Target, a DUF1311 domain-containing protein from Rhizobium: MRIVILALGIAATISSEAPTAEPDHWQKMYLSCLSADVIVNAHRSCIPPSDLFVAAESECKGSLRLADQEIEMRHALDGAKRLARTEAWRSEVEEYRKRVIAMAVEVQINKRHCP

Starting nanobody: AVQLQASGGGFVQPGGSLRLSCAASGFTASYFYSGWFRQAPGKEREFVSAIHLLFGWTYYADSVKGRFTISRDNSKNTVYLQMNSLRAEDTATYYCARLRARSYADPESLSSYDVWGQGTQVTVSS

Predicted structure:
């Protein structure tokens, strides 16, 4: 079943039916808020980047609420598609989180002498 | 300090192609955008293209959309501008620039950019 899905590209068909679209407006604003908050504070302290990200999540929650509302509005008439997009959005945020944390680590290593 | 070196300019016939490179030396993970701007003689510097260095989002001026492609190679701290279907009006000095991390930024605005490279000349003859 899992192998058949991967071999036939059925799972990839759902995820690859269209090119990866750019994030919606409020999704971009949320990611921009997160990345700015983390990177600016990585320059100012040796707080672990994962902890900086948690703080940024609190700081940027307004943009997240608007991004979630964007998904709700865009798919108001299709609850299954709305749920799928919400789950995809959360997965995308996790991938972006990894990139932001990696950049913050580089900042702390190269610009600060963090223990 | 970050220093930017633009290269890859030259002379080309209309319809031809060029690839510009913007190499960053001393680059750290503190810049969110890399942008390309151009300036023809007697004209103001204008936006061409930009890319978000973390997320890969791309931006293009209407006049180059479909003909130019911006890309990045993070391992080399280098951003590229592939210019296809070149026209006489693309003749200009091309400048690359970097935009420092901050909560809000307009990657298409000249005044948003903090660091500028030396220009590279593109001349589309005839």
């Amino acid at each position: 079943m899992r192998i058949v899905i991967l071999a036939l590209g059925i799972a990839a068909t759902i995820s690859s039916e269209a090119p990866t679209a750019e994030p919606d407006h409020w999704q971009k604003m949320y990611l921009s808020c997160l990345s700015a908050d983390v990177i600016v504070n990585a320059h100012r302290s040796c707080i672990p980047p994962s902890d900086l990200f948690v703080a940024a999540e609190s700081e940027c929650k307004g943009s997240l609420r608007l991004a979630d509302q964007e998904i709700e509005m865009r798919h108001a008439l299709d609850g299954a598609k709305r749920l799928a997009r919400t789950e995809a959005w959360r997965s995308e945020v996790e991938e972006y989180r990894k990139r932001v944390i990696a950049m913050a680590v580089e900042v702390q290593i190269n610009k600060r002498h963090c223990p | 300090a970050v220093q930017l070196q633009a290269s890859g300019g030259g002379f080309v016939q209309p319809g031809g192609s060029l690839r510009l490179s913007c190499a960053a030396s001393g680059f750290t993970a503190s810049y969110f955008y890399s942008g390309w701007f151009r300036q023809a003689p007697g004209k103001e510097r204008e936006f061409v293209s930009a890319i978000h260095l973390l997320f890969g989002w791309t931006y293009y001026a209407d006049s180059v959309k479909g003909r130019f492609t911006i890309s990045r190679d993070n391992s080399k701290n280098t951003v590229y501008l592939q210019m296809n279907s070149l026209r006489a009006e693309d003749t200009a000095t091309y400048y690359c620039a970097r935009l420092r991390a901050r909560s809000y930024a307009d990657p298409e605005s000249l005044s948003s950019y903090d660091v500028w490279g030396q220009g590279t000349q593109v001349t589309v003859s005839s």

The site is mostly helical, covering target residues from K28 to H43, E59 to S63 and Y96 to M103, plus loop residues E22 and P23. It mixes hydrophobic side chains with polar and charged ones. Numbering runs sequentially along each chain and follows no antibody scheme. All structures are predicted, and every outcome comes from comparing modelled interfaces, with nothing measured.

The starting nanobody is the first baseline, and any variant that improves on the baseline replaces it.

Q: What does the substitution W57Q in CDR2 do?

A: The variant underperforms badly in silico. Binder W57 rests against target P23, K28 and L31, whereas with glutamine the nanobody cannot be placed reliably. A smaller, polar side chain probably covers this patch poorly.

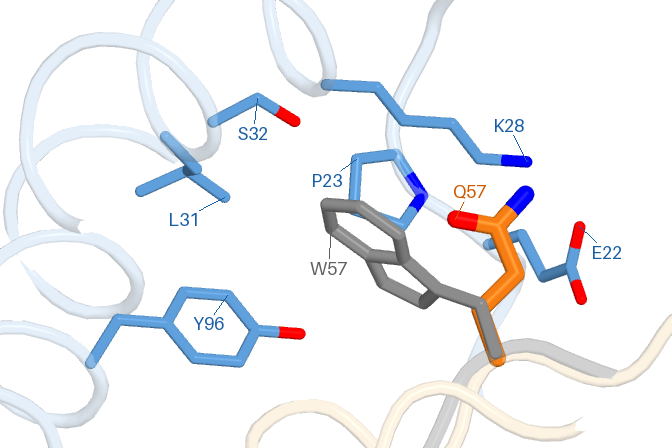
W57Q overlaid on the earlier pose, with the old side chain gray, the new one orange and target residues, including P23, K28 and L31, blue. Only one of the repeated predictions is pictured each time, with dashes for its possible hydrogen bonds; the description keeps to bonds found in a majority of the models.

Q: How does F32R/L54P/S103M, with one substitution in each CDR, fare?

A: It is strongly disfavored by the calculation. In the baseline, binder F32 lies on target S35, A36 and I39, and S103 grazes target S32 and A36. Binder L54 contacts target V100 and M103 and makes a backbone hydrogen bond to R99. The variant has no dependable pose, and the blame cannot be divided among its substitutions.

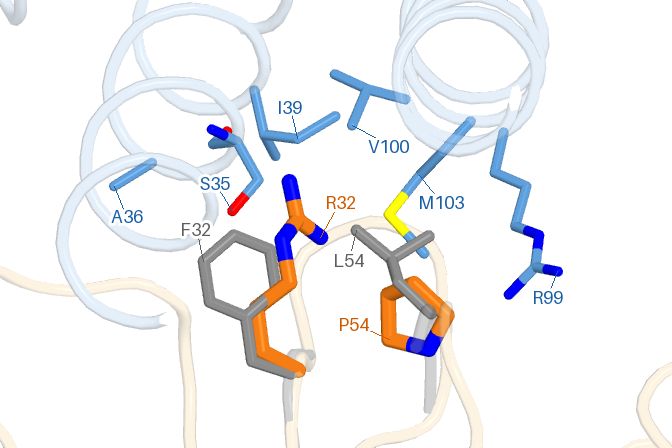
F32R and L54P overlaid on the earlier pose, near target S35, I39, R99 and M103.

Q: Does swapping leucine for its isomer, L54I, matter?

A: Yes, the variant is a poorer predicted binder. Leucine's contacts with target R99, V100 and M103 give way to an uncertain placement, which leaves the cause unclear.

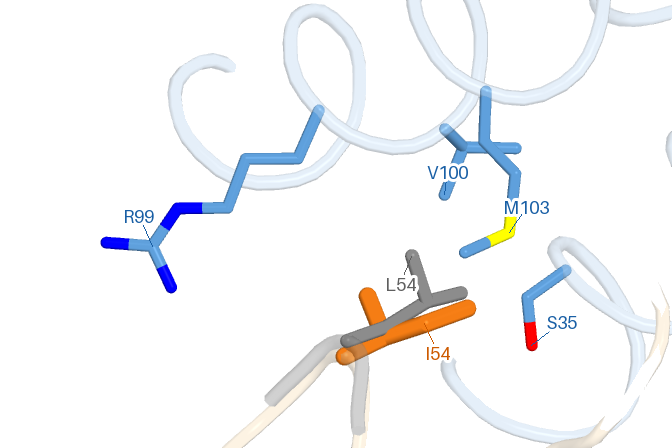
L54I beside target R99, V100 and M103.

Q: What about threonine at binder position 57, W57T?

A: This is predicted to destabilize the complex greatly. No convincing pose emerges, and threonine is probably too small to replace the ring against target P23, K28 and L31.

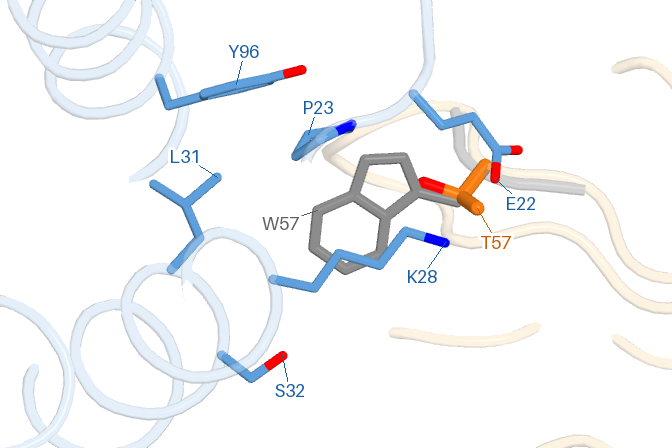
W57T overlaid on the earlier pose, near target P23, K28 and L31.

Q: What follows from F32Q in CDR1?

A: The variant outperforms the baseline in silico and takes its place. Phenylalanine lay against target S35, A36 and I39, while glutamine hydrogen-bonds to both the side chain and backbone of target S32, suggesting that an amide suits this polar spot.

Elsewhere, binder Y33 gains a hydrogen bond to the same serine, W57 reaches target Y96, and A101 shifts from target I39 to A36. Binder L54 loses its bond to target R99, but framework R72 also ceases to sit near that like charge.

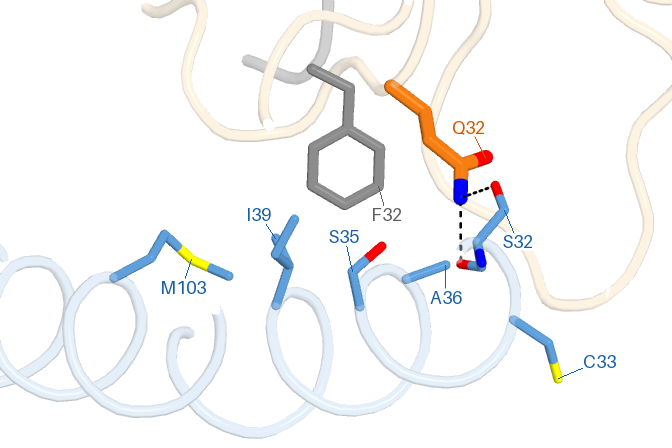
F32Q beside target S32, S35, A36 and I39.

Q: With Q32 in the binder, what does L54V do?

A: The calculation finds little difference, so leucine stays. Valine keeps the contact with target M103 and adds S35. Binder Y104 meets target W26 while Y33 loses its hydrogen bond, so gains and losses may cancel.

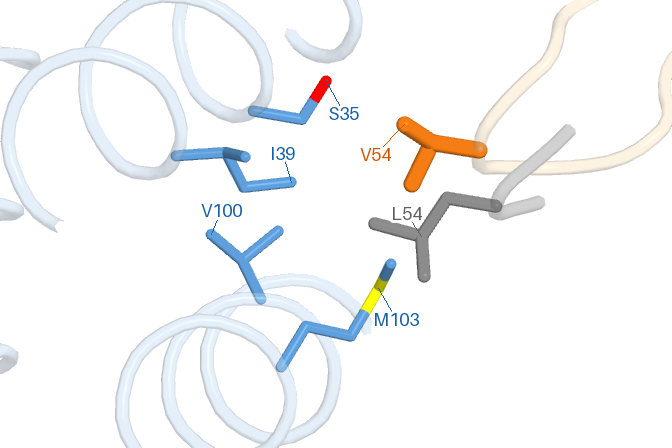
L54V beside target S35 and M103.

Q: How does S30N/W57F/A101L compare?

A: It is a better predicted binder and becomes the baseline. Binder F57 keeps tryptophan's contacts with target P23, K28, L31 and Y96. L101 extends alanine's reach from target A36 to I39, while N30, like the serine before it, only brushes the target.

Binder Q32 loses its hydrogen bonds, but T58 gains one to target E22, L54 regains its backbone bond to R99, and Y59 meets target M29. Fuller hydrophobic packing may help, though no substitution is tested alone.

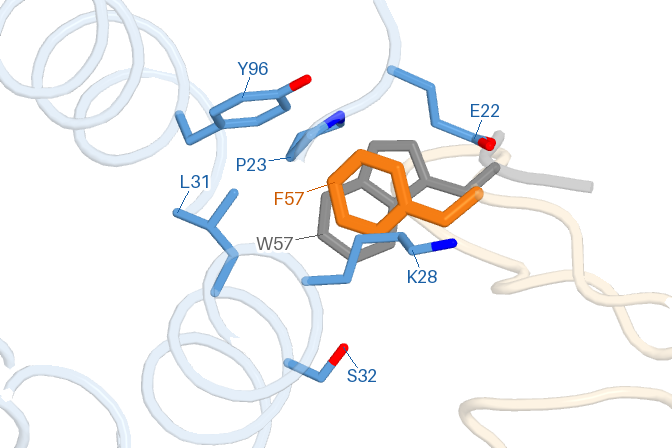
W57F beside target P23, K28, L31 and Y96.

Q: What happens with F55I in CDR2?

A: Predicted binding is much poorer. Binder F55 nestles among target L31, S35, Y96, R99 and V100, and the isoleucine variant has no trustworthy pose. Hydrophobicity alone seems insufficient, perhaps because it takes a broad ring to span these helical segments.

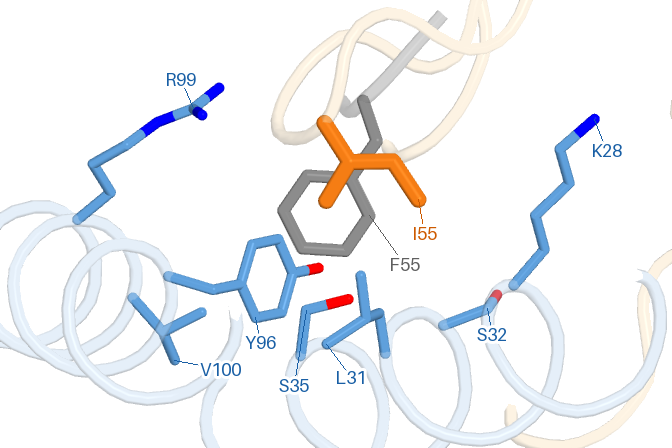
F55I among target L31, S35, Y96 and V100.

Q: What is the effect of S103R in CDR3?

A: The calculation favors it, and it joins the baseline. Serine offered a hydrogen bond to target D37. Arginine lies against target C33 and forms salt bridges with D37 and E59, so its length and positive charge appear to suit this acidic patch. Binder Q32 also recovers a bond to target S32 and L101 reaches target V40, although L54 loses its backbone bond.

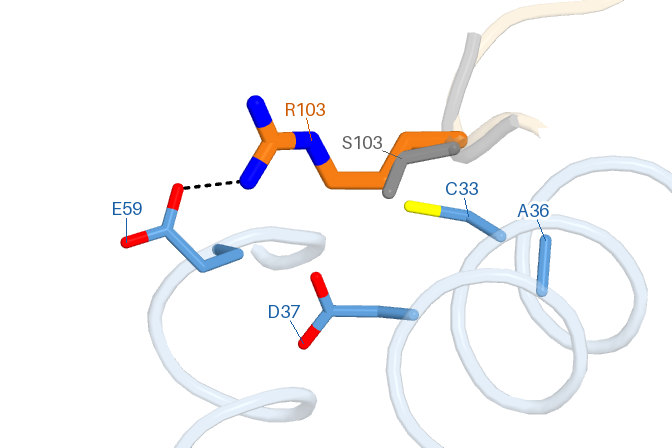
S103R beside target C33, D37 and E59.

Q: How does a more flexible side chain, L54M, perform?

A: It roughly ties in silico, and the baseline stands. Leucine now only skims the target, whereas methionine settles against target S35, I39 and M103. Binder R72 again approaches target R99, and their repulsion may offset the added packing.

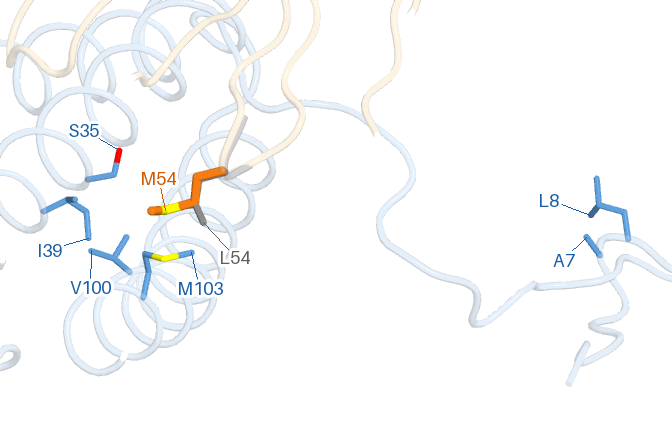
L54M beside target S35, I39 and M103.

Q: And the neighboring substitution, L53F?

A: Predicted binding is essentially unchanged, so leucine remains. Neither side chain holds a consistent contact with the target, which probably explains the indifference.

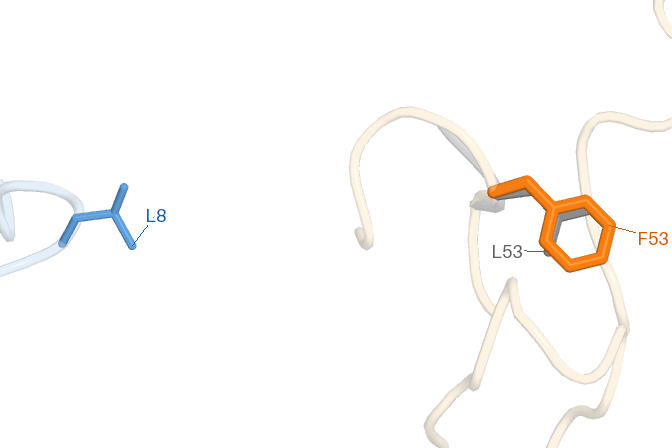
L53F with target L8.

Q: What does H52N in CDR2 do?

A: It underperforms by a wide margin in silico. Histidine lightly touches target S32 and S35, and asparagine forms a hydrogen bond to S32. However, binder Q32 loses its own bond to that serine and L101 loses target V40. The new bond may come at the expense of the surrounding fit.

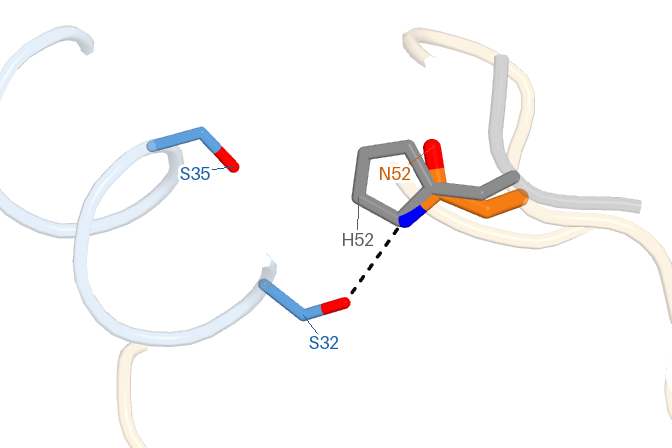
H52N beside target S32 and S35.

Q: What comes of L54D/Y59E/R103Y?

A: The combination is heavily disfavored by the calculation and yields no reliable pose. It replaces the lightly engaged L54, the Y59 ring on target K28, and the arginine that pairs with target D37 and E59. Losing the salt bridges is a plausible cause, but their share is not isolated.

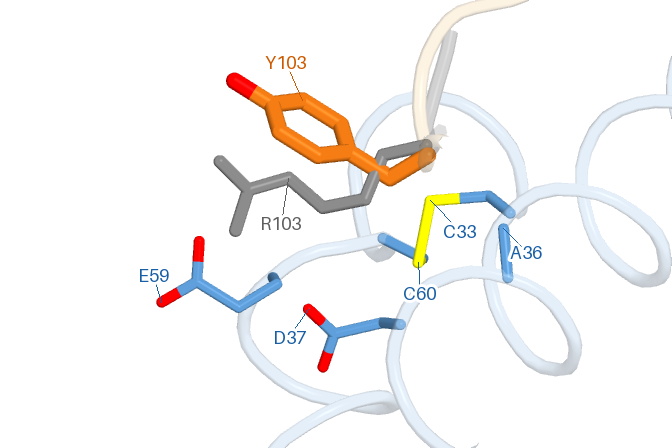
R103Y overlaid on the earlier pose, near target C33, D37 and E59.

Q: Where does L53I/F55V/Y104H land?

A: It is a far poorer predicted binder, with no settled placement. Binder L53 has no lasting contact to lose, but F55 sits on target L31, S35, Y96 and V100, and Y104 touches target C33 and bonds to the backbone of E59. The F55I result makes the loss of that ring the leading suspect.

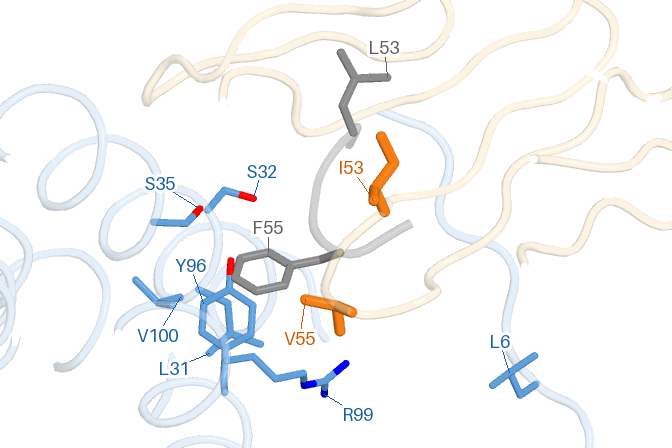
F55V and L53I with target L31, S35, Y96 and V100.

Q: What about Y33N/L54F/Y104R?

A: This variant is predicted to destabilize the complex. Binder F54 makes firmer contact with target M103, but N33 loses tyrosine's bond to target S32, and R104 retains only a glancing contact with E59. Binder Q32 and L101 also let go of target S32 and V40, respectively. Together these losses probably outweigh the gain.

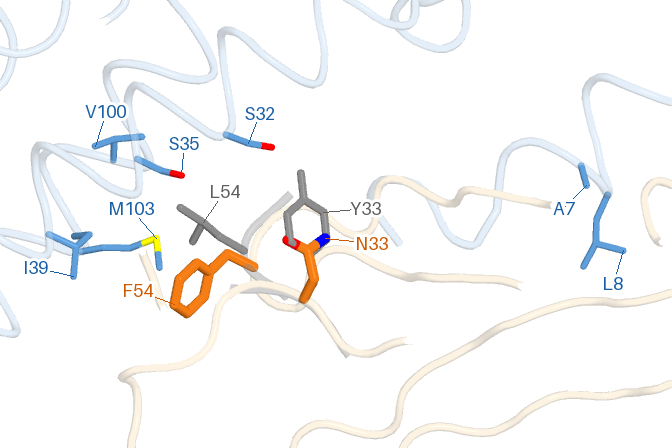
L54F and Y33N with target S32, S35 and M103.

Q: How does N30S/L53I/Y104D fare?

A: It performs about like the baseline in silico and is not carried forward. Binder position 30 gives up a hydrogen bond to target H43, position 53 stays disengaged, and D104 loses tyrosine's contacts with target C33 and E59. These contacts may be dispensable, since no new ones explain the tie.

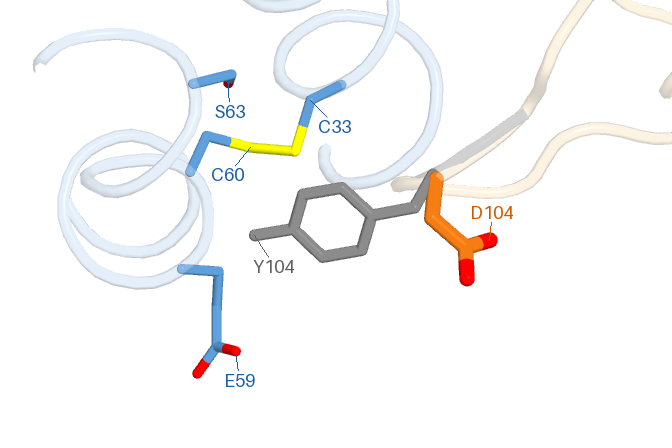
Y104D with target C33, E59, C60 and S63.

The best design overall carries S30N/F32Q/W57F/A101L/S103R. It far outperforms the start in silico, and its interface is modelled with confidence.

Its sequence: AVQLQASGGGFVQPGGSLRLSCAASGFTANYQYSGWFRQAPGKEREFVSAIHLLFGFTYYADSVKGRFTISRDNSKNTVYLQMNSLRAEDTATYYCARLRLRRYADPESLSSYDVWGQGTQVTVSS

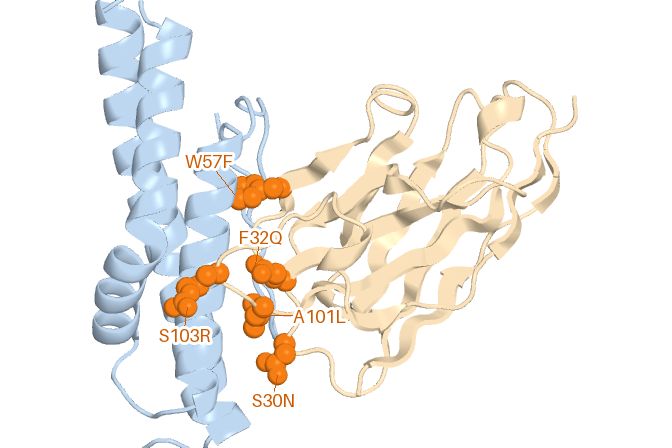
The final complex, with the target pale blue, the binder pale orange and side chains that differ from the start as orange spheres.

Against this target, the predictions favor aromatic rings at binder positions 55 and 57, covering the surface around target L31 and Y96. They favor arginine at 103 for target D37 and E59, and glutamine at 32, which joins Y33 in hydrogen-bonding to target S32. Histidine is preferred to asparagine at 52 despite its light contact. Leucine at 101 fits target A36, I39 and V40, although its support comes only from a combined variant.

Binder positions 30, 53 and 104 appear more forgiving, and 54 accepts valine or methionine in the backgrounds tried, though isoleucine is disfavored in the starting design. The calculations argue against small polar residues at 57, branched aliphatic ones at 55, and combinations that remove the positive charge at 103 or disturb the bonds around target S32.